Engineer: The target is an AsnC family protein from Actinomycetota: MERTERHKTDALVKARRQVDAVRVAQDELEVFIARARYWGATWSEIADALGISRQSAHERYRHLRYNPADRTAWHEPPLPI

The starting antibody Fv, with its heavy (HC) and light (LC) chains each numbered sequentially, is: VH: QVQLQESGPGLVKPSETLSLTCTVSGFSSSFNNLHWVRQAPGKGLEWLGVIFISGRKYYNTPFTSRLTISVDTSKNQFSLKLSSVTAADTAVYYCARRKSHYFDHWGQGTLVTVSS VL: EIVLTQSPDFQSVTPKEKVTITCRASQSVDYKLHWYQQKPDQSPKLLIKHVSILESGIPSRFSGSGSGTDFTLTINSLEAEDAATYYCQQGFSWPITFGQGTKLEIK

Modelled complex:
Amino acid sequence: MERTERHKTDALVKARRQVDAVRVAQDELEVFIARARYWGATWSEIADALGISRQSAHERYRHLRYNPADRTAWHEPPLPI
Amino acid sequence: QVQLQESGPGLVKPSETLSLTCTVSGFSSSFNNLHWVRQAPGKGLEWLGVIFISGRKYYNTPFTSRLTISVDTSKNQFSLKLSSVTAADTAVYYCARRKSHYFDHWGQGTLVTVSS
Amino acid sequence: EIVLTQSPDFQSVTPKEKVTITCRASQSVDYKLHWYQQKPDQSPKLLIKHVSILESGIPSRFSGSGSGTDFTLTINSLEAEDAATYYCQQGFSWPITFGQGTKLEIK
């Protein structure tokens, strides 16, 4: 009972840690995609690197921008029609 | 160490233009992803708009006809103008910097009262 | 526009007790839900980013959880200094929106 509860608690703590790490990595992935675009990568090249379709890469990341001076990335809103 | 500091007049007459400046210090990066957020007395936070390094601006829908955001990089200043003000525009105005999807730096805020 | 609805609007709380504040989004915001603390006469301060990740310098009594549309901020053992207004904020879509706020007072 106590041993079982310790194992359960330990596993849940580790799972939480992994969820946090995944969220950090997804933010970093956006920086790398934006950087690749800034330096001339095509959507096909990005799609290949990500293991997704070109259409998915474009739809998901086409509004990403990059600032090389501080190495940050951000999503801009769509342009008005 | 990043610092944001708002300044401007404390009192503005109805129908006139509210004009605020945010002085940005402590980072060498360009003026990017800088936002204005306001808070009416006793009320919640309301996002107004943003400017990006590209010079592109985006305003919250209710403010598109009245709001102008600009930067003067030579003076390290980020500015807001809101035209045709009414008492409903009385608020504390914050400048803030967004990192990723959240605001990691806020100015101290400046109260603007719209009154005759 | 994504509407964030917090509950409760106001809560009077005894020190050392657990406090739970909820934030409900009108549509999914993925993991892009963040929490701010605003003490009287101060600007907002980032507490929690990406649902559950504590900002540096934030006490461990604060925690966040949830996903999609339903999110929770928990203070496990309330301190007097935690008397403040708390806001959730979504960064998933434009325009950026905040919850209406939850004010905590000490009994």

Analyst: All structures and binding outcomes here are computational estimates, and none has been measured.

Engineer: Would the HC Asn32Leu/LC Ile53Asp variant bind more weakly than the starting design, or more strongly?

Analyst: Far more weakly, the prediction says. Originally HC Asn32 rests against target Trp74 and LC Ile53 against target Asp20, but the variant has no reliable pose. An aspartate beside Asp20 could cause repulsion, though neither swap is isolated. The starting design remains the parent sequence.

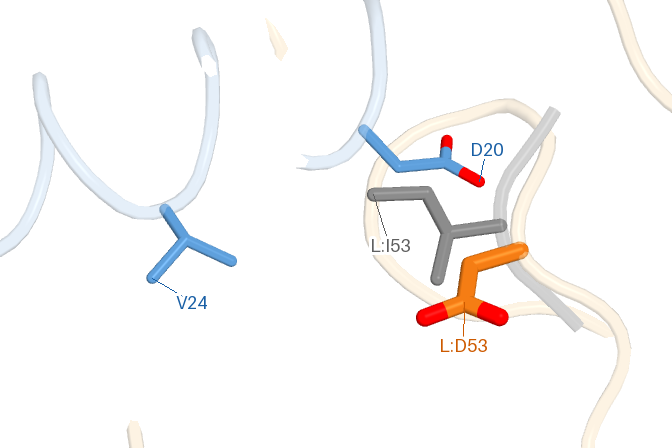
LC Ile53Asp is shown with the old side chain in gray, the new one in orange, and target Asp20 and Val24 in blue. Only one of the repeated predictions is pictured each time, with dashes for its possible hydrogen bonds; some don't hold up in repeat predictions, and the text doesn't count them.

Engineer: Rank HC Phe31Asp/HC His101Asn against the parent sequence. Which binds more strongly?

Analyst: The variant is predicted to be stronger, so both swaps carry forward. HC Phe31 has no stable contact, while the aspartate grazes target Asn67. HC His101 brushes target Asp27, Glu30 and His75, and the asparagine only Asp27. The benefit may be indirect: among other rearrangements, HC Lys99 gains a salt bridge to target Asp70, and HC Asn33 replaces HC Asn32 against target Trp74.

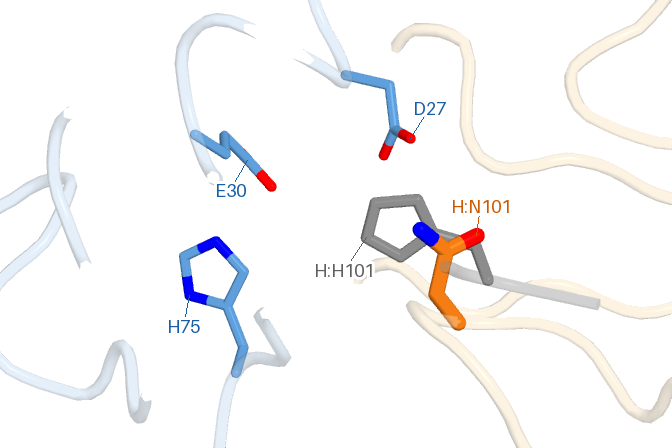
HC His101Asn is shown with target Asp27, Glu30 and His75.

Engineer: Will HC Tyr58Leu let the binder engage the target more strongly?

Analyst: No, far less strongly in the model. Both side chains at this CDR-H2 position lie against target Pro77, but an aromatic face probably suits the proline ring better than a branched chain does. The salt bridge from HC Lys99 to target Asp70 also disappears, and new packing elsewhere doesn't make up the difference.

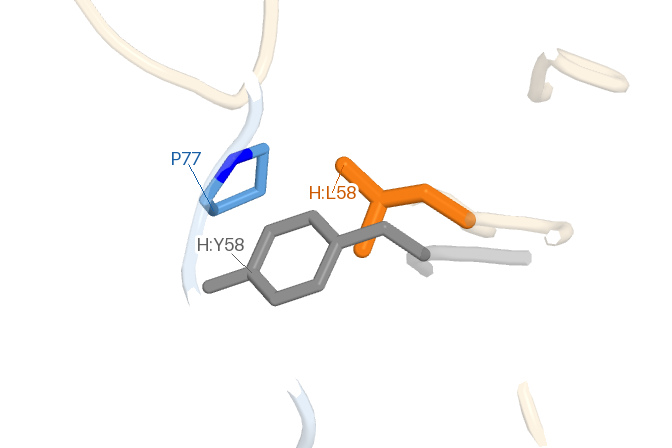
HC Tyr58Leu is shown with target Pro77.

Engineer: Imagine the parent sequence with only LC Val51Tyr/LC Trp94Met changed. How would its affinity compare?

Analyst: Its predicted affinity is much lower. In the parent sequence, LC Val51 meets target Arg23, and LC Trp94 in CDR-L3 covers target Glu76 and Pro77. Losing the broad indole may matter, but the variant cannot be placed with confidence, so its contacts can't separate the swaps.

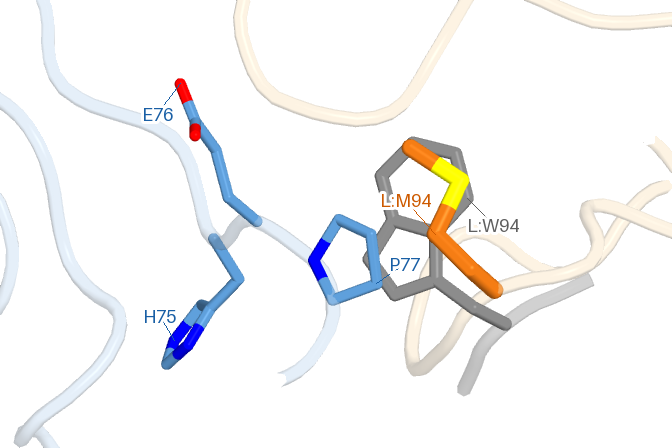
LC Trp94Met is laid onto the parent's pose, with target His75, Glu76 and Pro77.

Engineer: What's the binding outcome of HC Tyr58Phe/LC Val51Tyr?

Analyst: A predicted reduction. HC Phe58 keeps the contact with target Pro77. LC Tyr51 still lies against target Arg23 and adds a hydrogen bond to it, but the backbone of LC Gly66 loses its own bond to that arginine. The bulkier ring may be disturbing how the arginine sits.

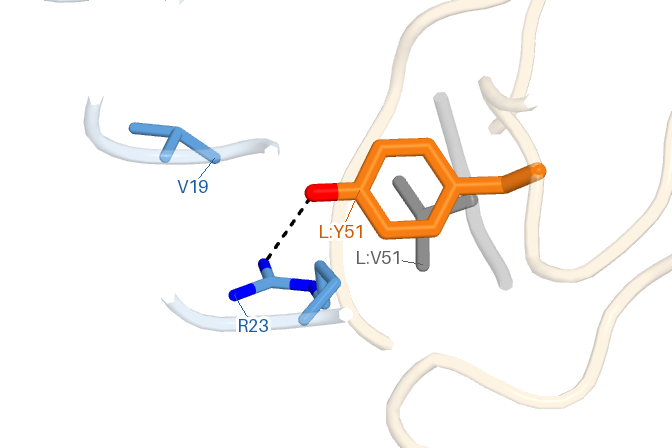
LC Val51Tyr is shown with target Val19 and Arg23.

Engineer: What's the likely effect of HC Lys99Ala/HC Asn101Ser?

Analyst: A loss in binding is expected. Both sit in CDR-H3. Alanine cannot keep the lysine's salt bridge with target Asp70, and serine gives up the asparagine's faint touch on target Asp27. The charge pair seems the greater sacrifice, though the swaps come together.

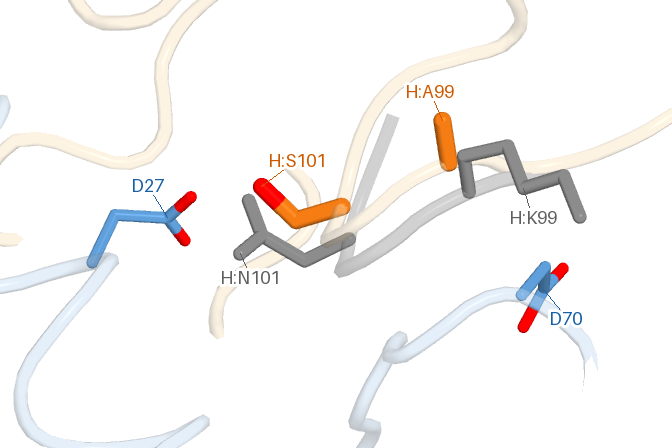
HC Lys99Ala/HC Asn101Ser is shown with target Asp27 and Asp70.

Engineer: Would HC Tyr58Ala bind more weakly than the parent sequence, or more strongly?

Analyst: More weakly, by the prediction. The pose shifts, and the alanine meets target Leu79 instead of Pro77. HC Phe52 leaves target Trp74 and Glu76 for Ala69 and Asp70, which suggests that the tyrosine helps hold CDR-H2 in register.

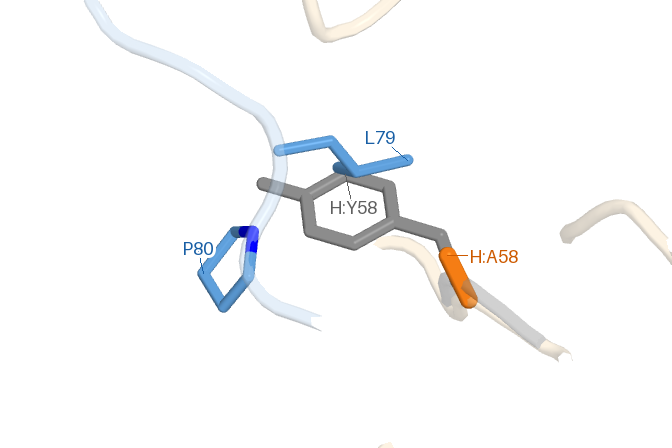
HC Tyr58Ala is shown with target Leu79 and Pro80, the old binder laid onto the new pose.

Engineer: Which binds more strongly, HC Phe52Asp/LC Tyr31Arg or the parent sequence?

Analyst: The parent sequence, by a wide computed margin. HC Phe52 nestles against target Trp74, Glu76 and Pro77, and LC Tyr31 against target Arg23 and Gln26. The variant finds no convincing pose. Each swap trades an aromatic ring for a charge near a like charge, so either could be responsible.

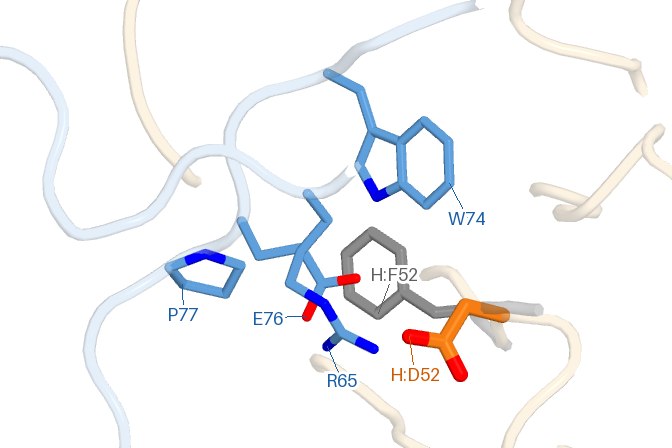
HC Phe52Asp is laid onto the parent's pose, with target Arg65, Trp74, Glu76 and Pro77.

Engineer: Will HC Phe52Trp/HC Arg56Tyr make the binder engage more strongly?

Analyst: No, predicted binding is far weaker, and no dependable pose emerges. HC Arg56 forms a salt bridge with target Glu76, hydrogen-bonds to the backbone of Pro77 and Pro78, and lies along Pro77 and Leu79. Tyrosine cannot reproduce that network, and tryptophan may crowd the space HC Phe52 fills. Their shares of the loss are unknown.

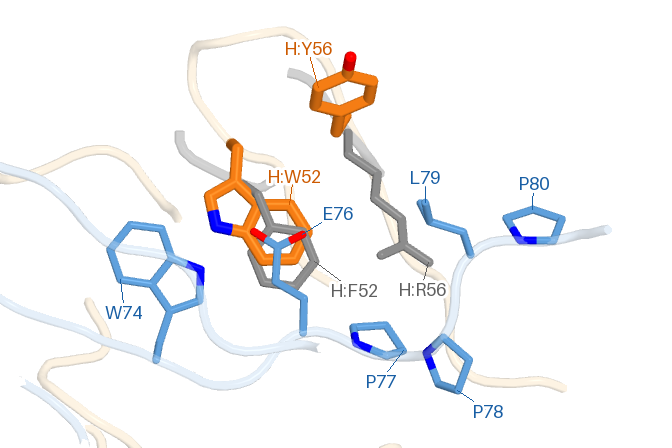
HC Phe52Trp/HC Arg56Tyr is laid onto the parent's pose, with target Trp74 and Glu76 through Pro80.

Engineer: Suppose the only changes are HC Arg98Gln/LC Val51Ile. How would affinity compare?

Analyst: Modelled affinity is higher, and this becomes the parent sequence. HC Arg98 skims target His75, while the glutamine skims Trp74. LC Ile51 rests on target Arg23 as the valine does. Its extra carbon may fit the arginine's aliphatic stem better, or shedding a positive charge in CDR-H3 may help. The contacts don't settle it.

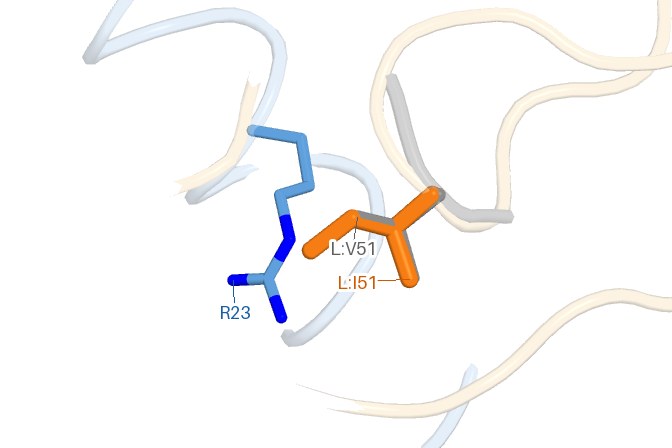
LC Val51Ile is shown with target Arg23.

Engineer: What's the binding outcome of HC Tyr58Phe alone?

Analyst: No meaningful shift is predicted, and the tyrosine stays. Either ring sits against target Pro77, so the hydroxyl looks dispensable. That points to LC Val51Tyr as the liability in their earlier pairing, although the parent sequence has since changed.

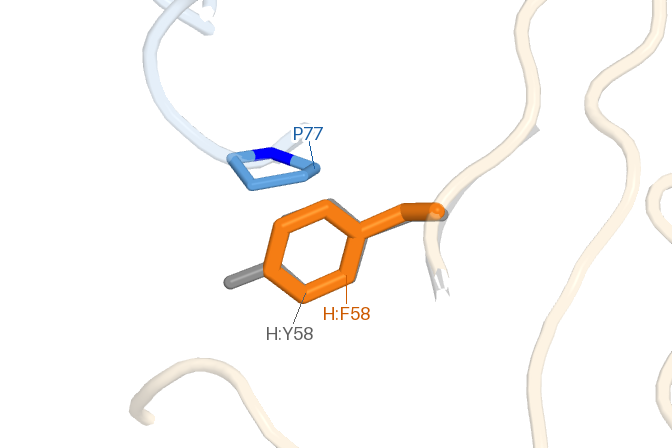
HC Tyr58Phe is shown with target Pro77.

Engineer: What's the likely effect of HC Arg56Lys/LC Trp94Ile?

Analyst: A large loss in predicted binding, with no trustworthy pose. Lysine keeps the charge but lacks arginine's several hydrogen-bonding nitrogens for target Glu76 and the nearby backbone. Isoleucine removes the indole of LC Trp94, a residue that now bonds to the backbone of target His75 besides covering Glu76 and Pro77. Either change could be costly.

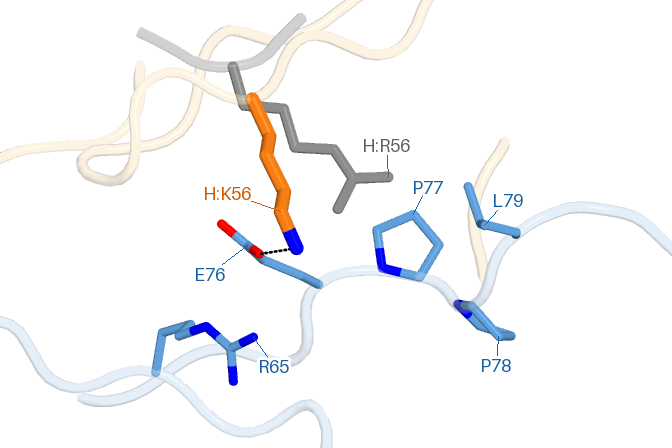
HC Arg56Lys is shown with target Arg65 and Glu76 through Leu79.

Engineer: Would HC Arg56His/LC Ile51Trp be weaker or stronger than the parent sequence?

Analyst: Much weaker, as modelled. Of the arginine's network, histidine retains only the contact with target Leu79. LC Trp51 reaches target Arg16 as well as Arg23, while HC Ser100 loses its hydrogen bond to target Asp27. The lost polar contacts are a plausible cause, and tryptophan's bulk may contribute.

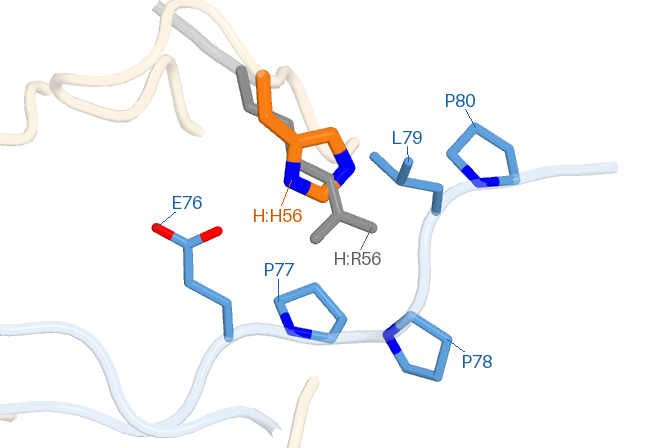
HC Arg56His is shown with target Glu76 through Pro80.

Engineer: Rank HC Tyr58Arg/LC Ile51Leu against the parent sequence.

Analyst: The parent sequence is predicted to bind far more strongly. The new side chains still meet target Pro77 and Arg23, respectively. However, HC Arg56 loses its packing against target Pro77 and its bond to the Pro78 backbone, and ends up near the like charge of target Arg65. A second arginine may unsettle CDR-H2, though the leucine's part isn't isolated.

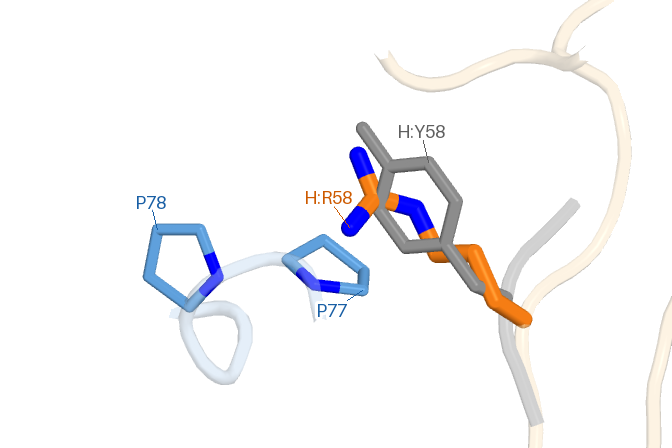
HC Tyr58Arg is shown with target Pro77 and Pro78.

Engineer: Will LC Ile53Leu let the binder engage more strongly?

Analyst: Yes, according to the prediction, and the swap is kept. Isoleucine at this CDR-L2 position touches target Asp20 and Arg23, and leucine adds Val24. Moving the branch point outward seems to extend the packing along the target helix, outweighing a lost backbone hydrogen bond between LC Ser52 and target Arg16.

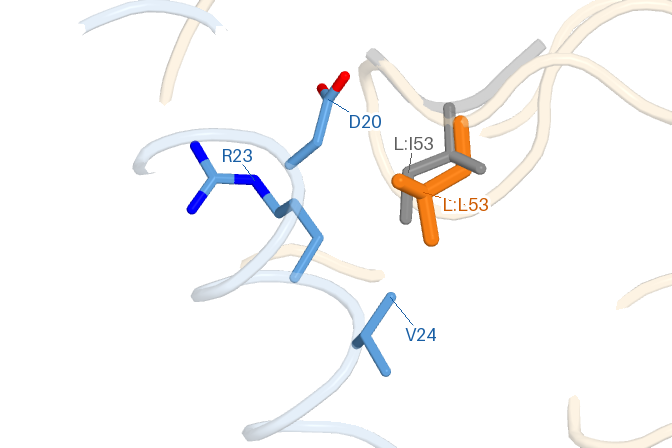
LC Ile53Leu is shown with target Asp20, Arg23 and Val24.

Engineer: Imagine a version differing only by HC Asp31Asn/LC Ile96Val. How would its affinity compare?

Analyst: Computed affinity is roughly unchanged, so the parent sequence stays. Either residue at HC 31 makes a backbone hydrogen bond with target Asn67, suggesting the charge matters little. Neither side chain at LC 96 has a lasting target contact.

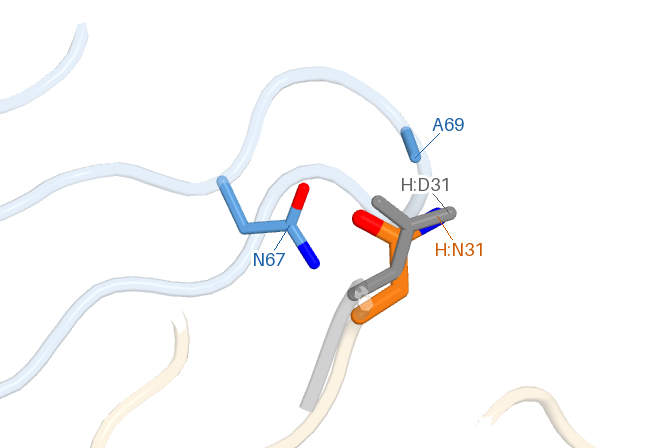
HC Asp31Asn is shown with target Asn67 and Ala69.

Engineer: Which design comes out best overall?

Analyst: The one carrying HC Phe31Asp/HC Arg98Gln/HC His101Asn/LC Val51Ile/LC Ile53Leu. It is predicted to bind far better than the start, with a confidently modelled interface. Its sequence is: VH: QVQLQESGPGLVKPSETLSLTCTVSGFSSSDNNLHWVRQAPGKGLEWLGVIFISGRKYYNTPFTSRLTISVDTSKNQFSLKLSSVTAADTAVYYCARQKSNYFDHWGQGTLVTVSS VL: EIVLTQSPDFQSVTPKEKVTITCRASQSVDYKLHWYQQKPDQSPKLLIKHISLLESGIPSRFSGSGSGTDFTLTINSLEAEDAATYYCQQGFSWPITFGQGTKLEIK

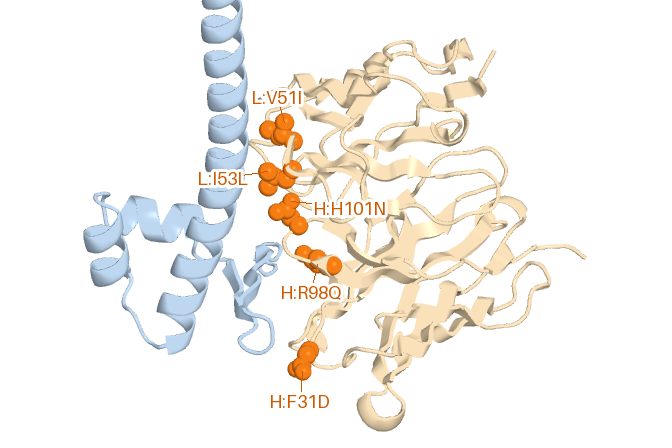
The final complex is shown with the target in pale blue, the binder in pale orange, and side chains that differ from the start as orange spheres.

Engineer: What does this target want from a binder?

Analyst: Along target Trp74 to Leu79, the predictions favor aromatic rings at HC Phe52, HC Tyr58 and LC Trp94, with HC Arg56 pairing with target Glu76 and the adjoining backbone. The evidence is cleanest at HC 58, where tyrosine or phenylalanine serves and leucine or alanine falls short. The others rest on contacts and paired swaps.

On the target helix, they favor medium aliphatic side chains, with LC Ile51 against Arg23 and LC Leu53 reaching Val24. Polar contacts complete the modelled interface: HC Lys99 with target Asp70, HC Ser100 with target Asp27, and LC Lys32 with target Glu30.

They argue against large aromatics at LC 51, charged replacements for the packing residues, and giving up HC Arg56 or HC Lys99.